# Substitutions in a minibinder against a Rhodospirillales N-acetyltransferase

The target was an N-acetyltransferase from Rhodospirillales.

Target sequence: MILWAEDENEAAKVAQWAALRIPHVSSFGPCQAAAVERHGRTAAVVVFHDWQDVGRSLQVSIAAETPLWASRATLAGLLRYAFVRAGAEVLWSAMPSDNVRAIKFNTGIGFKREAVLRRRFGPKRHAVITSMTRQEWQRSQWGNA

Starting binder: MTIEEMKNEIIKELEEDEEGIFKTEEDKKKFKEAMKKVKNKEDAKEVVKYFLEGGDADVLLIWIDAQLN

Predicted structure:
């Protein structure tokens, strides 16, 4: 179940759960956040942040405590928020380059690998950048749901 | 993640069937029993394809591929 923050104050509180679990982040700035609950517990928190008007770009960051946190319905709902409610033309994410499982899952659901940012997560930890455009989303199983 | 850990995670997350993936409790029970017998990634994927359909199967197949290199 996706539990969306109802206002900015709640979004900051929900996002703090994720910030405490992502080593390089103290806060996300202005954001929308949702808790993903499974079996009565928080399985993950998803934070949509770094909105940029010109390109209508949006970043997504995720902290998960349950390996299988994402169901079909959850993924469809999160992407629909980004591309419909927020109106993004591109949704992108940054993952540690050593998090092979997350990178493989992310590309498996339709994100494309675009770049590596050196030292984004510390002296010896790079970021893999992935993205999905609105057009790619519309053609995917997530846009046809 | 080991094959045994992956199997346990799948069974745990689908036991409650919060999203109503299985039509009957019997189908869910058969899926769980089949998944317990799985010994490798390809067998796990075949069990998923046999019991699940559409996007629910697809997401789980993607996840299995991501966990077991």
């Amino acid at each position: 179940m996706i539990l969306w923050a109802e206002d900015e104050n709640e979004a900051a509180k929900v996002a703090q759960w994720a910030a405490l679990r992502i080593p390089h982040v103290s806060s996300f700035g202005p954001c929308q956040a949702a808790a993903v609950e499974r079996h009565g517990r928080t399985a993950a928190v998803v934070v949509f942040h770094d909105w940029q008007d010109v390109g209508r770009s949006l970043q997504v960051s995720i902290a998960a405590e349950t390996p299988l946190w994402a169901s079909r319905a959850t993924l469809a709902g999160l992407l629909r928020y980004a591309f419909v409610r927020a109106g993004a033309e591109v949704l992108w994410s940054a993952m540690p380059s050593d998090n092979v499982r997350a990178i493989k899952f992310n590309t498996g659901i339709g994100f494309k690998r675009e770049a590596v940012l050196r030292r984004r997560f510390g002296p010896k930890r790079h970021a893999v950048i992935t993205s999905m455009t609105r057009q790619e989303w519309q053609r995917s199983q997530w846009g046809n749901a | 993640m080991t094959i045994e850990e992956m199997k346990n995670e799948i069974i745990k997350e689908l036991e409650e069937d919060e999203e109503g993936i299985f039509k009957t409790e019997e189908d869910k029970k058969k899926f769980k029993e089949a998944m317990k017998k799985v010994k490798n990634k390809e067998d796990a994927k075949e069990v998923v394809k046999y019991f699940l359909e559409g996007g629910d199967a697809d997401v789980l197949l993607i996840w299995i591929d991501a966990q077991l290199n």

Every structure and binding outcome here came from computation rather than experiment.

## Helix 1 and the surrounding positions

Changing binder Glu9 to Asp and Lys12 to Glu sharply decreased predicted affinity relative to the reference (the best design so far, initially the starting binder). Glu9 had rested against target Pro67, and Lys12 had sat near the similarly charged target Arg41. Reversing that charge might have eased repulsion, but the mutant had no reliable pose to interpret.

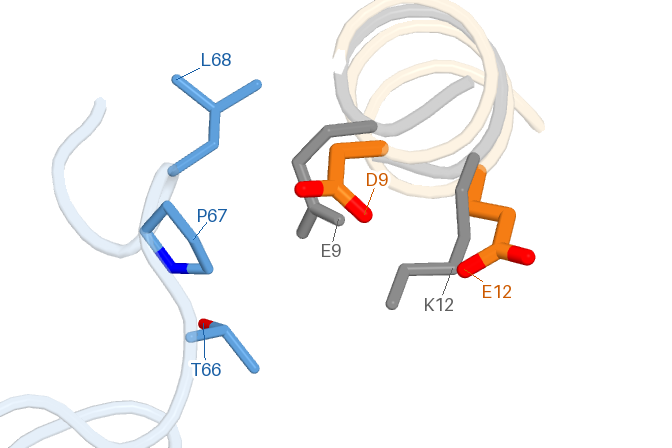
Glu9 to Asp and Lys12 to Glu, with old side chains gray, new ones orange, and target Thr66, Pro67 and Leu68 blue. These views use one predicted model apiece and draw its polar contacts as dashes; the discussion ignores those that don't recur across predictions.

The predicted effect of Asn8 to Asp, Glu19 to Pro and Asp56 to Glu was very unfavorable, and the binder could not be placed with confidence. Its loop residue Glu19 had hydrogen-bonded to target Ser71. Proline lacks that polar side chain and restricts the backbone, which may have contributed.

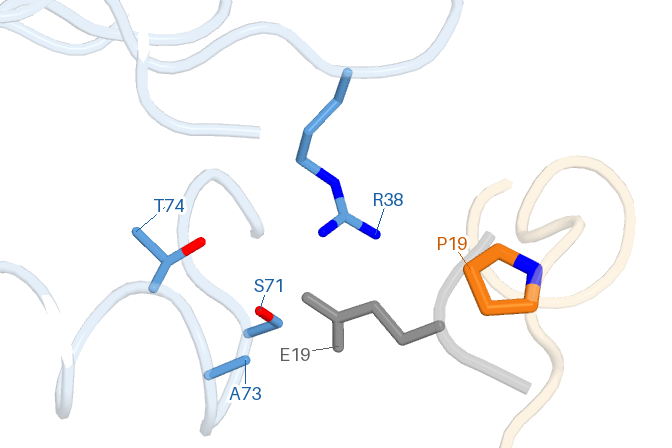
Glu19 to Pro near target Arg38 and Ser71.

Against the reference, the mutant with Glu16 to Asp, Asp56 to Gly and Gln67 to Asn ranked far lower for predicted binding. Binder Glu16 had leaned on target His39, while the other two grazed target Arg72 and Arg101. No dependable pose emerged, though glycine and asparagine could both have weakened helix 4.

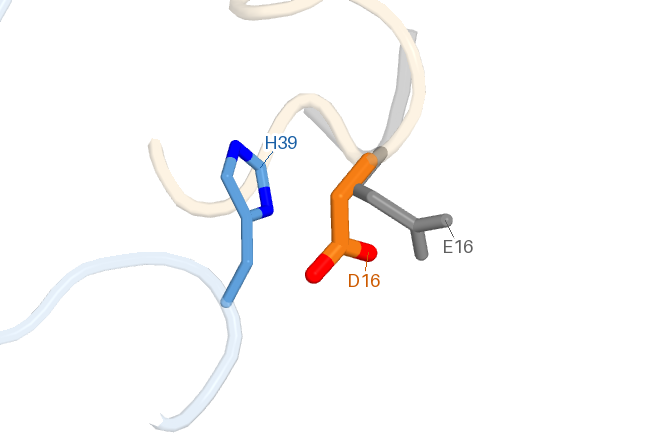
Glu16 to Asp beside target His39.

By the model's reckoning, Tyr50 to Lys with Glu53 to Met made a stronger binder, which became the reference. Neither position, in helix 3 and the following loop, touched the target steadily before or after. The backbone of binder Leu68 gained a hydrogen bond to target Lys104, so the benefit was probably indirect.

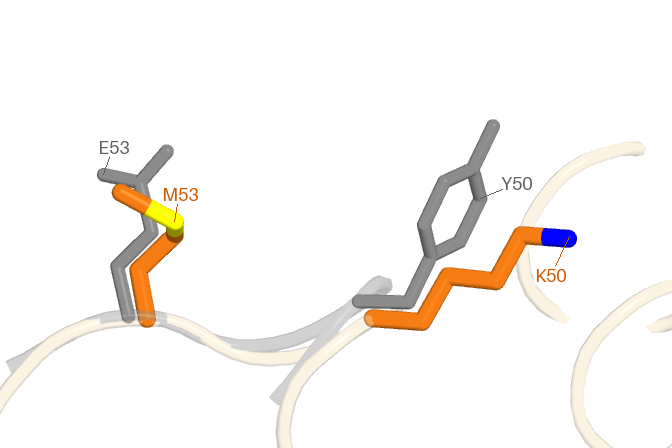
Tyr50 to Lys and Glu53 to Met, with no target residue close enough to draw.

## Where helices 1 and 4 met the target

For Glu13 to Thr with Ala66 to Met, the predicted call was reduced binding. Binder Glu13, in helix 1, had formed a salt bridge with target Arg38; neutral threonine still touched that arginine but could not pair with its charge. In helix 4, Met66 kept alanine's contact with target Phe105 but traded target Lys104 for Arg101. Either change could have been responsible.

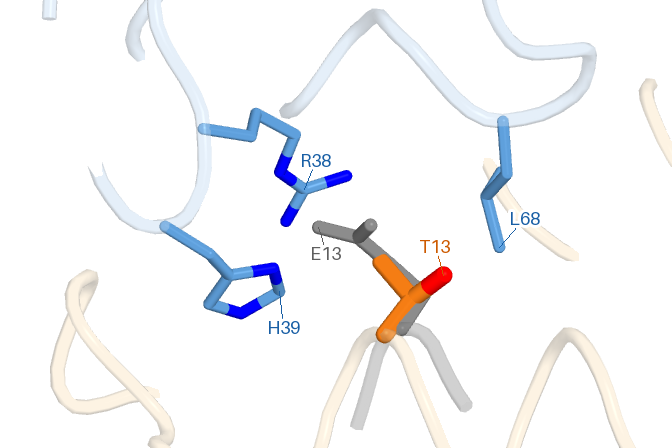
Glu13 to Thr among target Arg38, His39 and Leu68.

With Ile10 to Leu and Val59 to Ser, the modelled interaction lost much of its strength. Binder Val59 had nestled against target Arg72, Leu75 and Trp142. The mutant adopted a different pose, with serine hydrogen-bonding to the backbone of target Leu68, Ala70 and Ser71. A small polar group probably suited valine's largely hydrophobic site poorly.

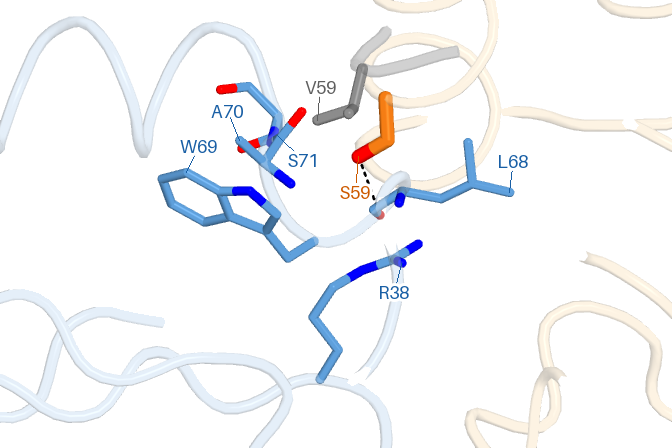
Val59 to Ser near target Leu68, Ala70 and Ser71, with the old binder laid onto the new pose.

Changing Glu19 to Pro and Gln67 to Leu decreased predicted affinity. Proline gave up glutamate's salt bridge to target Arg38 and hydrogen bond to target Ser71. Leucine reached target Pro67, Leu68 and Arg101, but binder Trp63 lost its hydrogen bond to the backbone of target Pro67. The added packing apparently did not repay these losses.

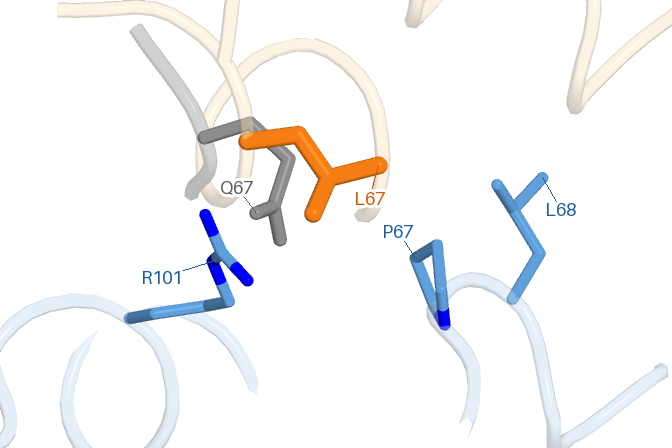
Gln67 to Leu against target Pro67, Leu68 and Arg101.

The computed effect of Glu13 to Gln, Asp56 to Glu and Ile62 to Val was unfavorable. The pose shifted: Gln13 hydrogen-bonded to target Thr66, and Glu56 took over the salt bridge to target Arg38. The smaller Val62 kept target Phe105 but lost target Gly108 and Ile109, suggesting a poorer fit for helix 4.

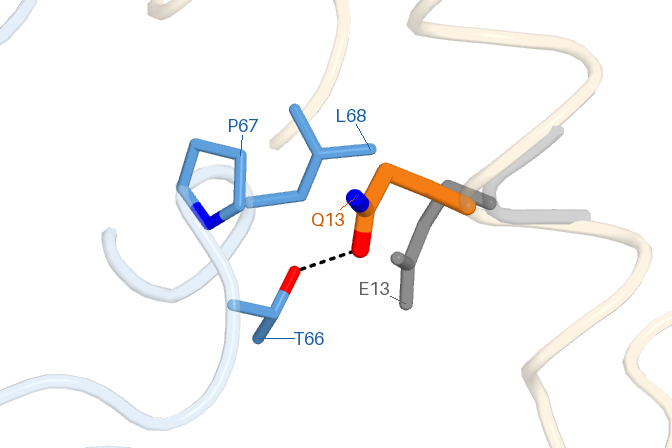
Glu13 to Gln near target Thr66, Pro67 and Leu68, with the old binder laid onto the new pose.

## Along helix 4

Compared with the reference, Ala66 to Gly with Gln67 to Glu ranked far lower for predicted binding. Glu67 gained a salt bridge to target Arg101, but glycine surrendered most of alanine's packing against target Lys104 and Phe105. Binder Val59 also lost target Arg72 and Leu75, perhaps because a more flexible helix sat less snugly.

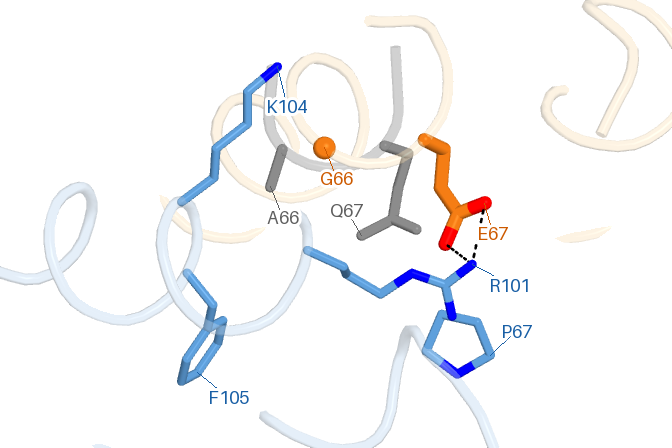
Ala66 to Gly and Gln67 to Glu near target Arg101, Lys104 and Phe105.

The model judged the mutant with Met1 to Ser, Asp58 to Tyr and Val59 to Leu a much weaker binder. Binder Met1 had lain against target Pro67, and Asp58 had skimmed target Gln141. Leucine's different shape may have fitted valine's site badly, but there was no trustworthy pose to check.

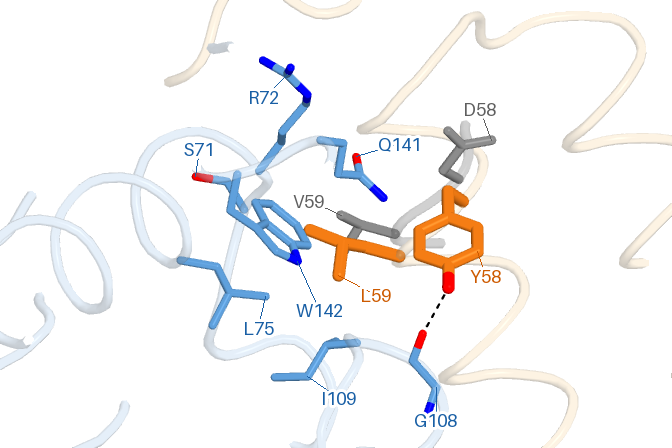
Val59 to Leu and Asp58 to Tyr near target Arg72, Leu75, Gln141 and Trp142.

For Met1 to Lys with Asp58 to Phe, the prediction was greatly reduced binding, again without a credible pose. Binder Val59 was intact this time, so the damage could have come from losing methionine's contact with target Pro67, putting a bulky ring at the interface edge, or both.

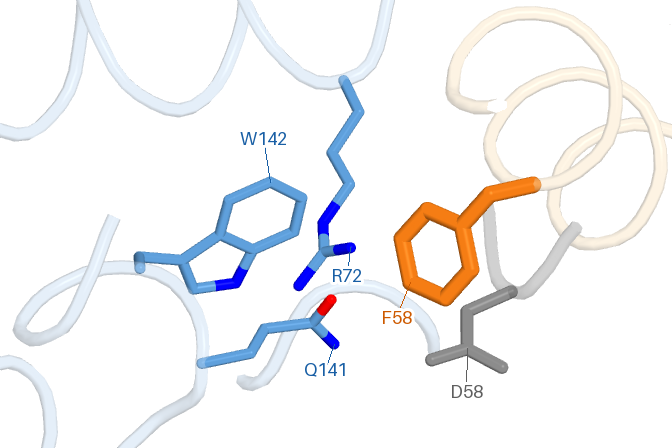
Asp58 to Phe near target Arg72, Gln141 and Trp142.

With Met6 to Ala and Leu61 to Ala, the modelled interaction gained strength, and this mutant became the reference. Neither position, in helices 1 and 4 respectively, had lasting target contact before or after. The backbone hydrogen bond from binder Leu68 to target Lys104 disappeared, so the contacts did not explain the gain.

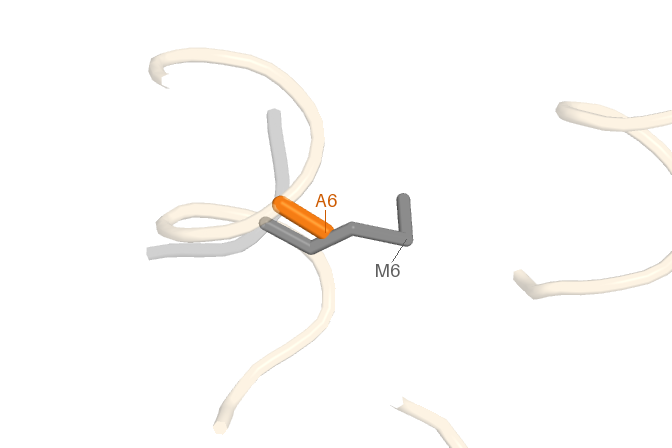
Met6 to Ala, with no target residue close enough to draw.

## The rim around target Pro67, Arg101 and Lys104

Changing Glu9 to Phe and Asn69 to Asp left predicted affinity about level with the reference, which was retained. Phenylalanine rested on target Pro67 as glutamate had. Asp69 turned a glancing contact with target Lys104 into a salt bridge, possibly worth little at a mobile chain end.

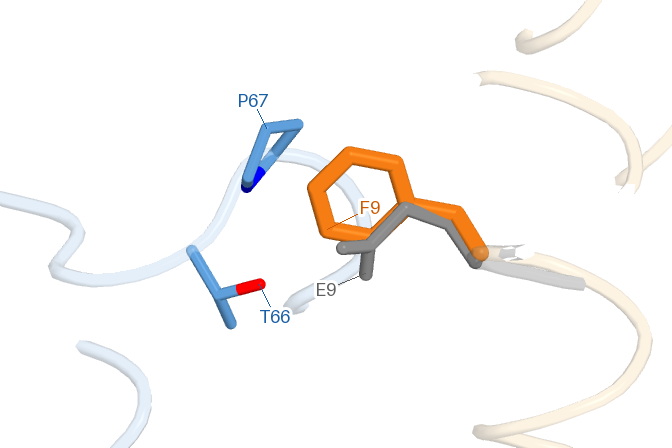
Glu9 to Phe beside target Thr66 and Pro67.

The predicted effect of Asp65 to Leu with Gln67 to Glu was strongly unfavorable, leaving the pose uncertain. The backbone of binder Asp65 had hydrogen-bonded to target Lys104, and Gln67 had lain against target Arg101. Both mutants carrying Glu67 fared badly despite that nearby positive charge, although neither isolated it.

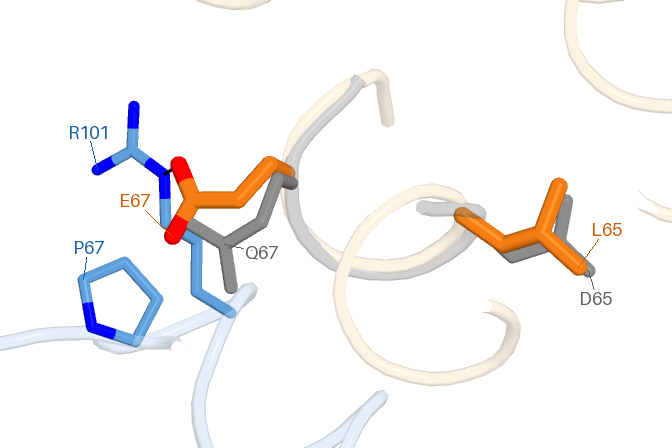
Gln67 to Glu and Asp65 to Leu, with target Pro67 and Arg101.

Set against the reference, Glu19 to Lys with Gln67 to Phe ranked far lower for computed binding. Phenylalanine spread across target Pro67, Arg101 and Phe105, but lysine lost the hydrogen bond to target Ser71, and binder Glu18 let go of target His39. As with leucine at binder position 67, extra packing seemingly could not offset a disrupted acidic loop.

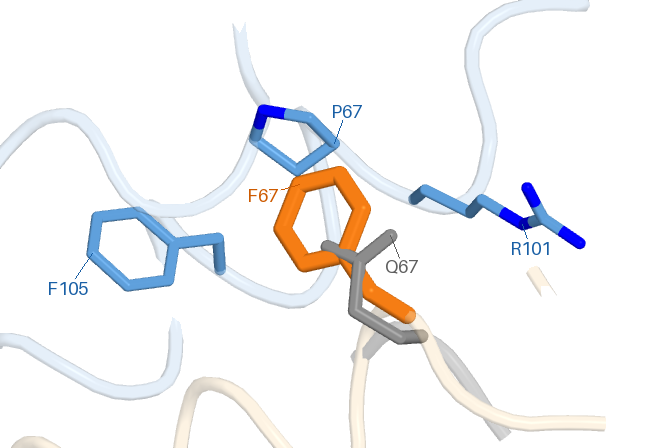
Gln67 to Phe against target Pro67, Arg101 and Phe105.

By the model's estimate, Glu9 to Gln, Thr24 to Ser and Asp27 to Ala gave a stronger binder, the new reference. Gln9 kept target Pro67 and added target Leu68, while the other two positions still made no consistent contact. The backbone of binder Lys12 gained a hydrogen bond to target His39, and Glu13 reached target Thr66. Helix 1 may have settled more closely, though no single substitution could be credited.

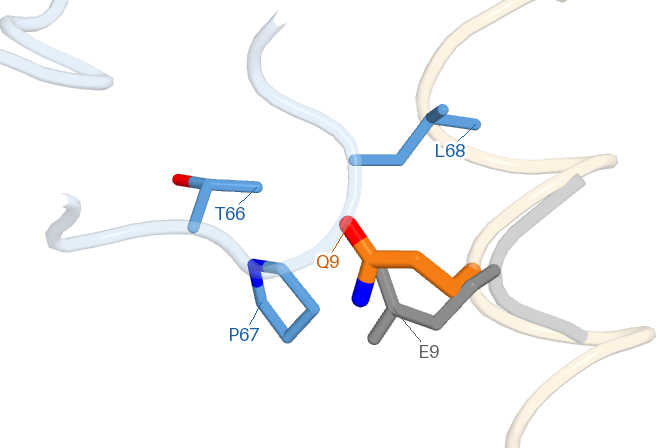
Glu9 to Gln beside target Thr66, Pro67 and Leu68.

For Asp65 to Glu with binder Leu68 to Phe, the predicted call was sharply reduced binding. Position 65 lost its backbone hydrogen bond to target Lys104, and phenylalanine found no stable partner where leucine had brushed that lysine. Binder Met1, Gln9 and Lys12 also lost contacts, suggesting that the disturbance spread across the interface.

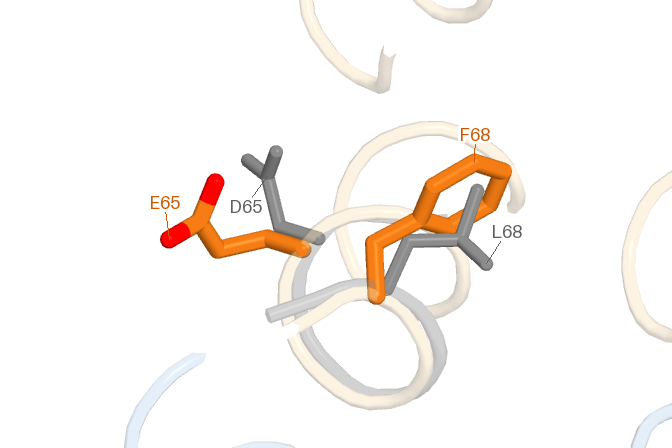
Binder Asp65 to Glu and Leu68 to Phe, with no target residue close enough to draw.

## The interface as a whole

The best design, predicted to bind far better than the start and with a confidently modelled interface, carried Met6 to Ala, Glu9 to Gln, Thr24 to Ser, Asp27 to Ala, Tyr50 to Lys, Glu53 to Met and Leu61 to Ala.

Final binder: MTIEEAKNQIIKELEEDEEGIFKSEEAKKKFKEAMKKVKNKEDAKEVVKKFLMGGDADVLAIWIDAQLN

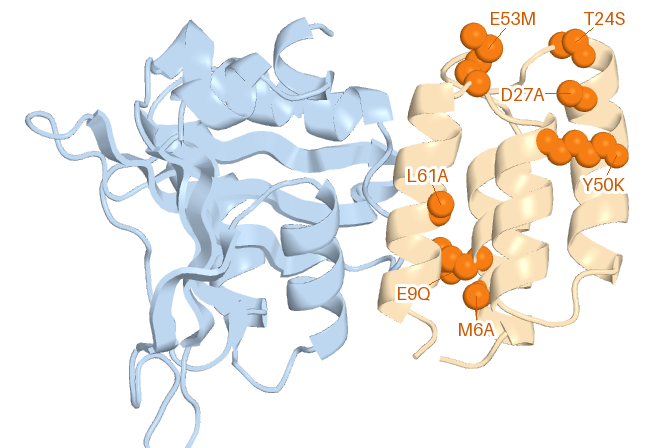
The final complex, with the target pale blue, the binder pale orange and the substituted side chains as orange spheres.

The predictions favored preserving the hydrophobic face of helix 4: Val59 against target Leu75 and Trp142, Leu60 and Trp63 against target Leu68, and Ile62 and Ala66 against target Phe105. Around it, they favored acidic Glu13 and Asp56 opposite target Arg38 and Arg72, Glu19 bonded to target Ser71, and Asp65 and Gln67 beside target Lys104 and Arg101. Binder position 9 accepted glutamine or phenylalanine against target Pro67.

They disfavored mutants that removed the acid at binder position 13 or 19, replaced Val59 or Asp65, put a ring at 58, or introduced glycine into helix 4. Because substitutions always came in groups, these assignments remained inferences. The predicted gains all left the central contacts intact and changed only the rim or positions outside the interface.